Side-chain swaps in an antibody Fv against a bacterial DNA repair methyltransferase

This site on a bacterial methylated-DNA--protein-cysteine methyltransferase posed a problem of mixed chemistry. Charged side chains on helices and loops lay among threonines and nonpolar groups, so a binder had to cover hydrophobic surface while giving polar groups partners to replace the water they lost. All structures and outcomes below were computed, and none was confirmed by experiment.

Target sequence: MLQQTFTEKVYRIVARIPEGKVMTYGQVAVLAGSAGAARAVGMCMKNNPDTTIVPCHRVVASNGDLTGYSGGQGVKTKKEKLLSEGVIFDGERVDLDESQWTIE

Starting Fv: VH: EVQLVESGGGLVQPGGSLKLSCAASGFTFSRYFMNWVRQAPGKGLEWVARIASKTYDYDTYYADSVKDRFTISRDDSKNTAYLQMNNLKTEDTAVYYCARFETNGLEGIEYWGQGTLVTVSS VL: QTVVTQEPSLTVSPGGTVTLTCGSSTGAVSGFLLSNWVQQKPGQAPRGLIGSDDIRFSGTPARFSGSLLGGKAALTLSGVQPEDEAEYYCLLIGLGTFVFGGGTKLTVL

Residues are numbered sequentially along each chain. In the starting model, both antibody chains converged on the target loop from Pro49 to Ile53, while light-chain CDR-L1 ran along the target helix from Glu8 to Arg16. Each trial was made from, and compared with, the best design so far, called the template.

(1) Heavy-chain F33Q left predicted affinity about the same and was not adopted. In CDR-H1, Phe33 had rested against target Thr52, whereas glutamine hydrogen-bonded to that residue's backbone. The polar contact apparently made up for the lost packing.

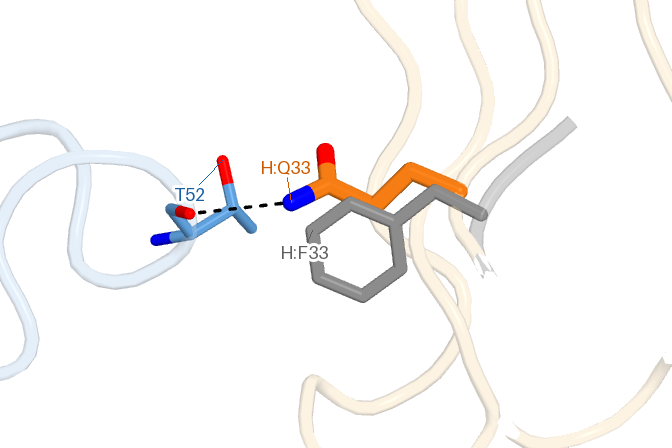
Heavy-chain F33Q beside target Thr52, with the old side chain gray, the new one orange and the target blue. Only one of the repeated predictions is pictured each time, with dashes for its possible hydrogen bonds; the text follows the consensus of the predictions, so the two can differ.

(2) Heavy-chain N104R with light-chain V29E/F32D ranked far worse and was discarded. Heavy-chain Asn104 had grazed target Glu19, light-chain Val29 had grazed target Arg12, and the backbone of light-chain Phe32 had hydrogen-bonded to that arginine. The variant could not be placed reliably on the target, so its contacts were unknown, and no single swap could be blamed.

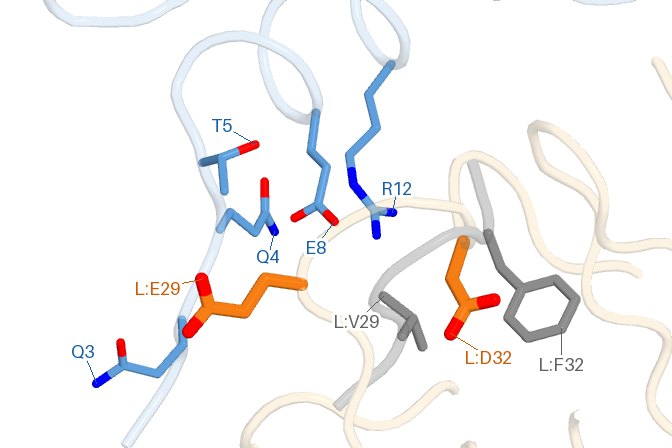
Light-chain V29E/F32D overlaid on the template's pose, near target Gln4, Glu8 and Arg12.

(3) Light-chain S30I made no appreciable difference to the ranking, and the template stood. This CDR-L1 serine had only brushed target Glu8, and isoleucine found no consistent partner, suggesting that the side chain contributed little.

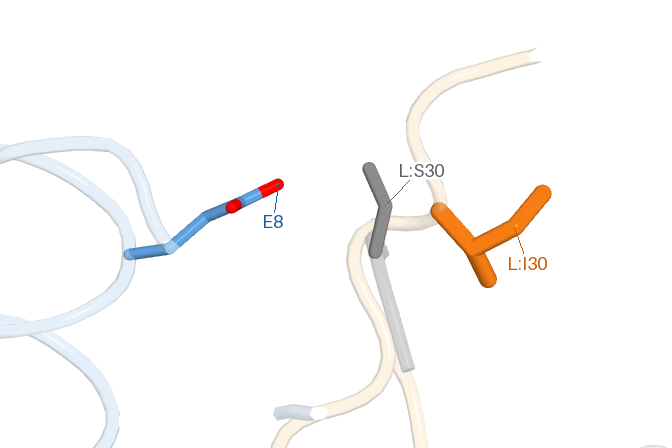
Light-chain S30I near target Glu8.

(4) Predicted affinity decreased with light-chain G94E, so glycine was kept. Gly94 in CDR-L3 had marginal contact with target Asp50 and Ile53, and glutamate made no lasting contact. An added carboxylate near Asp50 may have been unfavorable, or the loop may have needed glycine's backbone freedom.

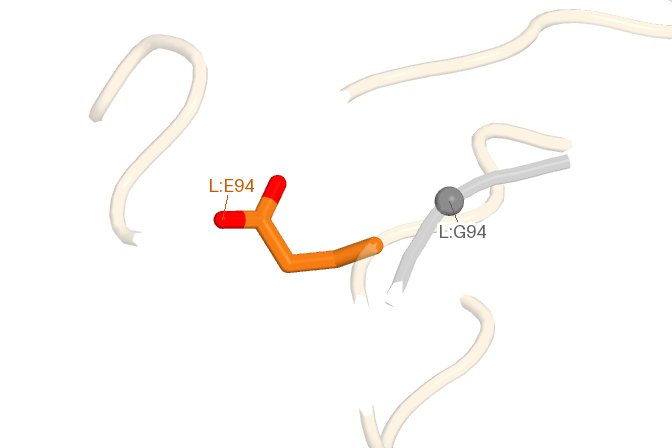
The light-chain G94E swap in close-up.

(5) Light-chain F32R was predicted to diminish binding sharply and was rejected. Phe32 had hydrogen-bonded to target Arg12 through its backbone, and the variant had no dependable binding pose. Because arginine offers the same backbone groups, that bond did not explain the loss. The ring may have supported the shape of CDR-L1, or a positive charge may have been poorly tolerated near Arg12.

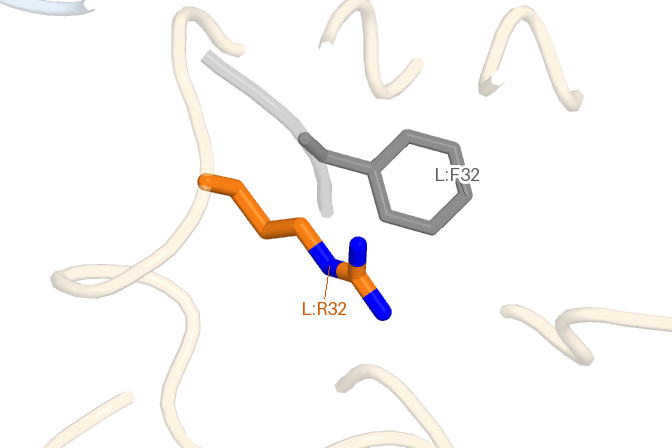
The light-chain F32R swap in close-up.

(6) With light-chain L34Y, predicted affinity increased, and the variant became the template. Leu34 in CDR-L1 had packed against target Ala15 and Arg16. Tyrosine preserved that packing and added a hydrogen bond to the Ala15 backbone. The gain plausibly came from a ring that covered the helix surface while its hydroxyl reached a polar partner.

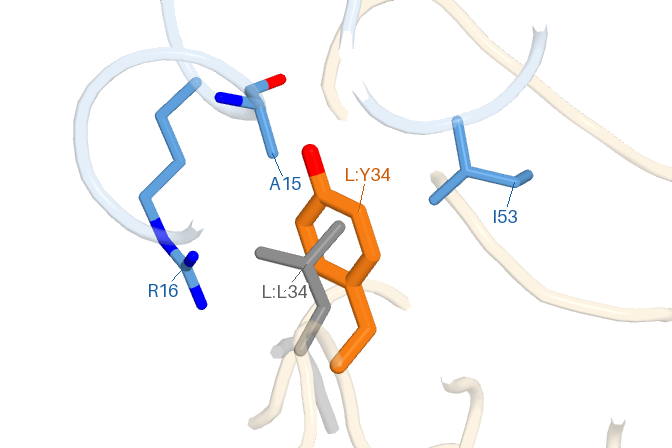
Light-chain L34Y with target Ala15, Arg16 and Ile53.

(7) Heavy-chain F101M ranked worse and was not carried forward. Phe101 in CDR-H3 had packed against target Ile53, which methionine scarcely reached. A new contact between heavy-chain Asn104 and target Pro18 did not compensate. The broad, rigid ring probably covered the isoleucine better than a flexible chain could.

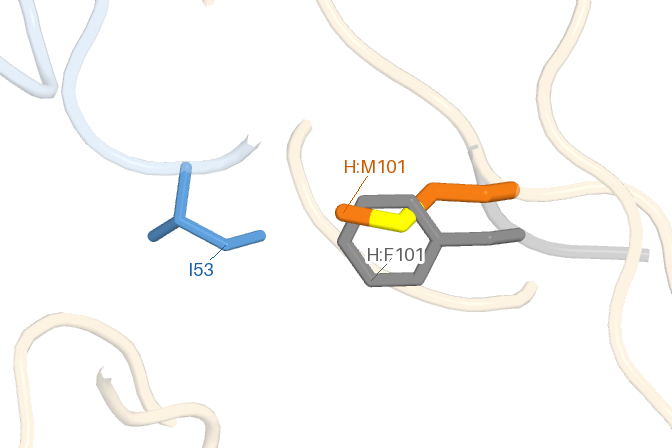
Heavy-chain F101M beside target Ile53.

(8) Predicted affinity was lower for heavy-chain L106A with light-chain Y34L/G94E, and the template was retained. Heavy-chain residue 106 had no stable target contact in either form. In the light chain, Leu34 lost the hydrogen bond to target Ala15 and only skimmed the helix, Glu94 found no partner, and Leu33 lost its backbone bond to target Arg16. The result agreed with trials 4 and 6 but left the effect of L106A unresolved.

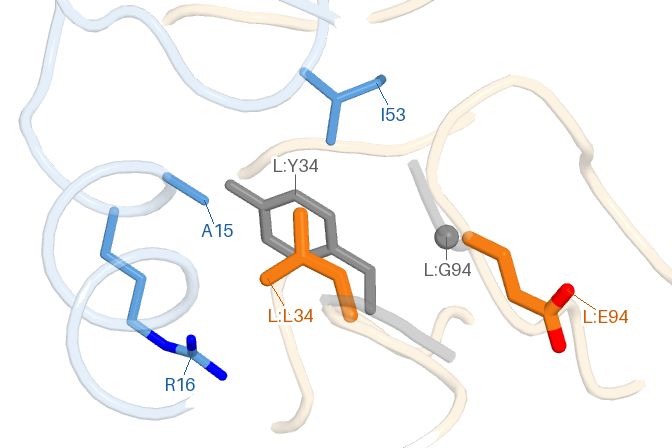
Light-chain Y34L/G94E with target Ala15, Arg16 and Ile53.

(9) Light-chain G31S ranked level with the template and was not adopted in this trial. Glycine and serine at this CDR-L1 position both made only glancing contact with target Glu8, so the added hydroxyl appeared to be tolerated without benefit.

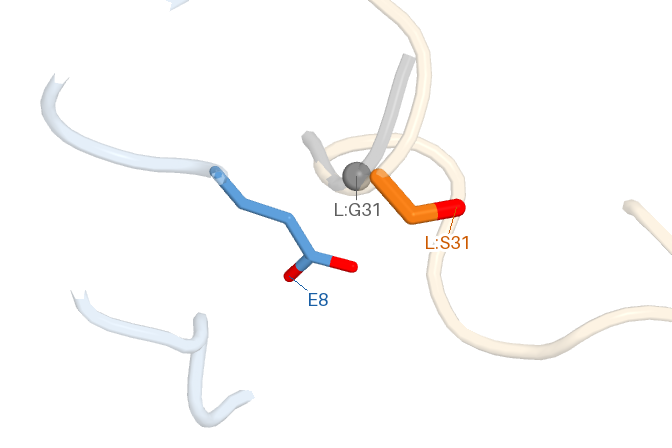
Light-chain G31S near target Glu8.

(10) Predicted affinity decreased steeply with heavy-chain R50Y, and arginine stayed. Arg50 in CDR-H2 had formed a salt bridge with target Asp50, hydrogen-bonded to Thr52 and lain against Ile53. The tyrosine variant gave no trustworthy pose. A neutral ring probably could not replace a side chain that supplied charge, hydrogen-bond donors and packing to the same target loop.

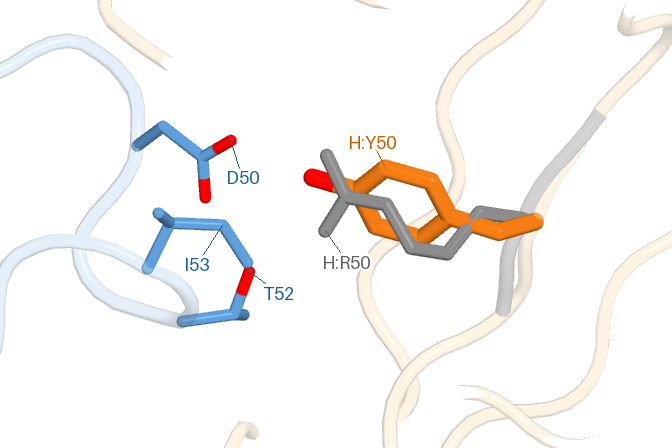
Heavy-chain R50Y overlaid on the template's pose, with target Asp50, Thr52 and Ile53.

(11) Heavy-chain N104R with light-chain G31S/L33P was predicted to boost binding and became the template. In CDR-H3, Arg104 packed against target Glu19, to which asparagine had hydrogen-bonded, and light-chain Ser31 now packed against target Glu8. Light-chain Pro33 kept the backbone bonds to target Arg12 and Arg16 and the contact with Ile53, but gave up leucine's packing against Tyr11 and Arg12. Proline may have stiffened the loop while its carbonyl stayed available, and arginine may have complemented the charge of Glu19. Neither swap was isolated, and G31S alone had been neutral.

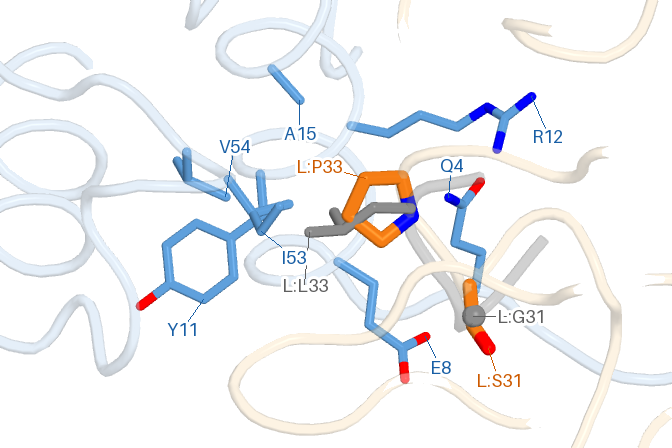
Light-chain G31S/L33P with target Glu8, Tyr11, Arg12 and Ile53.

(12) Predicted affinity was higher with light-chain A28S, which joined the template. Ala28 in CDR-L1 had packed against target Leu2, whereas the more polar serine touched it only lightly. This looser contact did not explain the improvement.

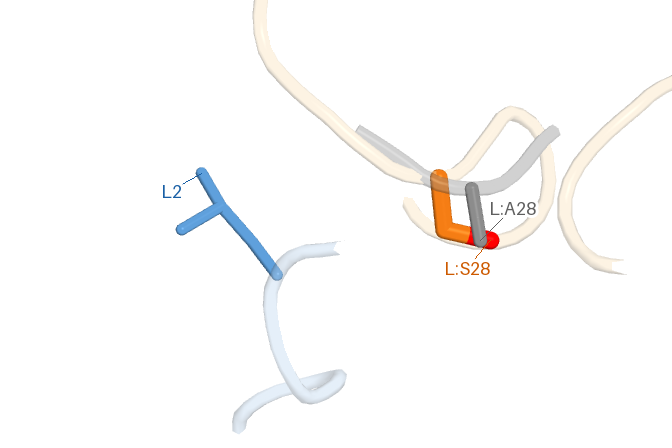
Light-chain A28S beside target Leu2.

(13) Heavy-chain Y56T/R104Y with light-chain I93V had far lower predicted affinity and was dropped. Tyr56 in CDR-H2 had spanned target Thr51, Thr52 and His57, but threonine reached only Thr52. Heavy-chain Arg104 had a salt bridge to target Glu19 in this template, which tyrosine replaced with packing. Light-chain Val93 still met target Ile53. Elsewhere, heavy-chain Arg31 gained a salt bridge to Glu19 and heavy-chain Ala52 packed against Thr52. Lost aromatic coverage and altered charge pairing were plausible causes, though they could not be separated.

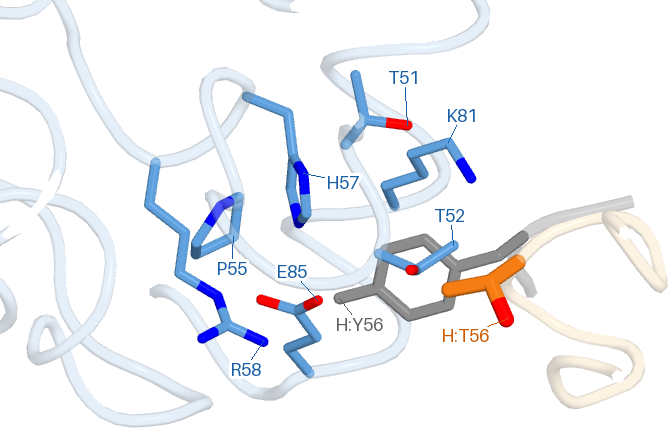
Heavy-chain Y56T with target Thr51, Thr52, His57 and nearby residues.

(14) Light-chain F32L/Y34F/G96Y ranked much worse, leaving the template unchanged. Leu32 lost the backbone bond to target Arg12. Phe34, lacking the hydroxyl, lost the bond to target Ala15 along with the packing against Ala15 and Arg16. In CDR-L3, Tyr96 leaned on target Pro49 in place of glycine's backbone bond to Asp50. Heavy-chain Phe101 also came away from target Ile53, suggesting a broad disturbance that could not be assigned to one swap.

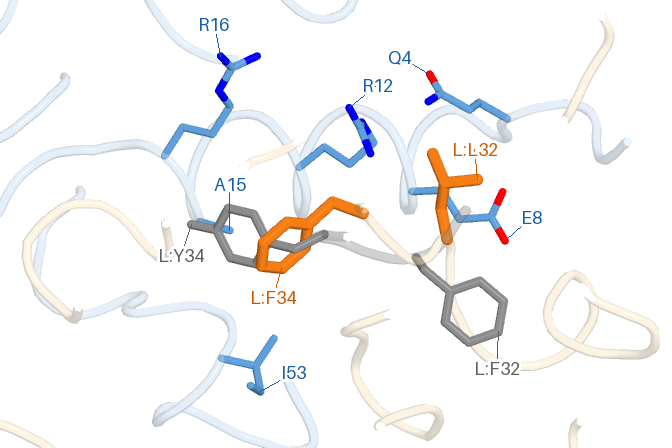
Light-chain F32L/Y34F with target Arg12, Ala15, Arg16 and Ile53.

(15) Light-chain S28N/S30N/G94D was predicted to diminish binding and was set aside. Asn28 stayed at the fringe of target Met1 and Leu2, Asn30 kept serine's contacts with target Gln4 and added packing against Arg12, and Asp94 remained marginal to target Asp50 and Ile53. Heavy-chain Thr55 gained contact with target Lys81. These contacts did not account for the decline, although replacing Gly94 with an acid echoed trial 4.

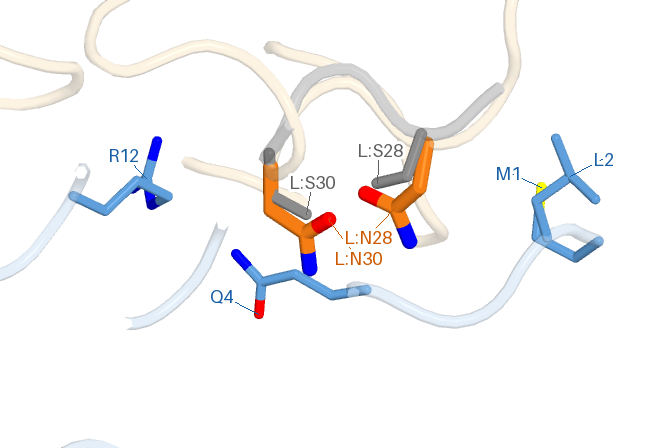
Light-chain S28N/S30N with target Met1, Leu2, Gln4 and Arg12.

(16) Predicted affinity was essentially unchanged by light-chain S30E, so serine remained. Glutamate retained the backbone bond and packing with target Gln4 and also lay against Arg12, without forming a salt bridge. Together with trial 3, this suggested a position tolerant of quite different side chains.

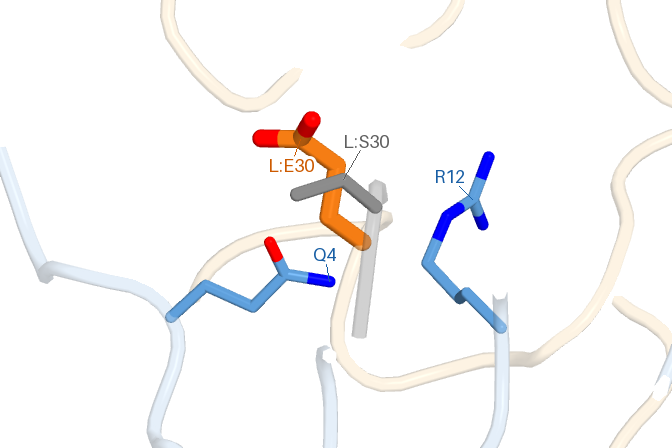
Light-chain S30E with target Gln4 and Arg12.

The best design was that of trial 12, carrying heavy-chain N104R and light-chain A28S/G31S/L33P/L34Y. It ranked far better than the starting Fv, and its interface was predicted with confidence.

Final Fv: VH: EVQLVESGGGLVQPGGSLKLSCAASGFTFSRYFMNWVRQAPGKGLEWVARIASKTYDYDTYYADSVKDRFTISRDDSKNTAYLQMNNLKTEDTAVYYCARFETRGLEGIEYWGQGTLVTVSS VL: QTVVTQEPSLTVSPGGTVTLTCGSSTGSVSSFPYSNWVQQKPGQAPRGLIGSDDIRFSGTPARFSGSLLGGKAALTLSGVQPEDEAEYYCLLIGLGTFVFGGGTKLTVL

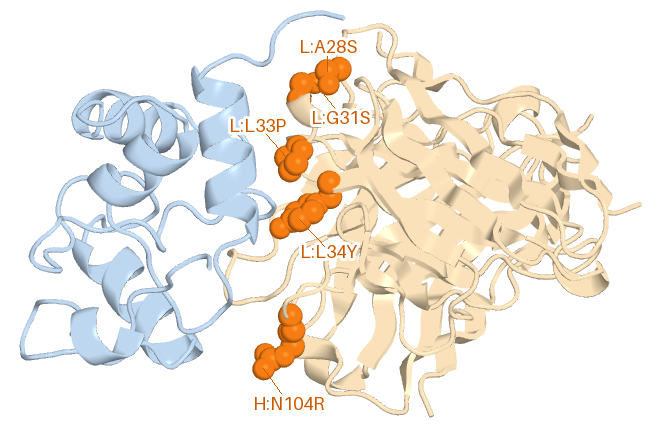
The final complex, with the target pale blue, the binder pale orange and the side chains that differ from the start as orange spheres.

At the target's Pro49 to Ile53 loop, the predictions favored heavy-chain Arg50 paired with target Asp50, supported by hydrogen bonds from heavy-chain Tyr61 and the light-chain Gly96 backbone. Target Ile53 was covered by hydrophobic groups: heavy-chain Phe101, preferred over methionine, and light-chain Pro33, Ile93, Leu95 and Phe98. The ring of heavy-chain Tyr56 extended that coverage to target Thr51, Thr52 and His57.

Along the target helix, the predictions favored light-chain Tyr34, which combined packing with a hydrogen bond. Target Arg12 and Arg16 were met by the CDR-L1 backbone and the acidic light-chain Asp53. Serine was preferred to alanine at light-chain position 28, while light-chain Ser31 and Pro33 and heavy-chain Arg104, opposite target Glu19, were supported only as a set. Light-chain position 30 and heavy-chain position 33 tolerated the single swaps tried. The predictions argued against tyrosine in place of heavy-chain Arg50, acids in place of light-chain Gly94 and arginine in place of light-chain Phe32. Less certainly, from combined swaps, they also disfavored other replacements of that phenylalanine, shrinking heavy-chain Tyr56 and enlarging light-chain Gly96.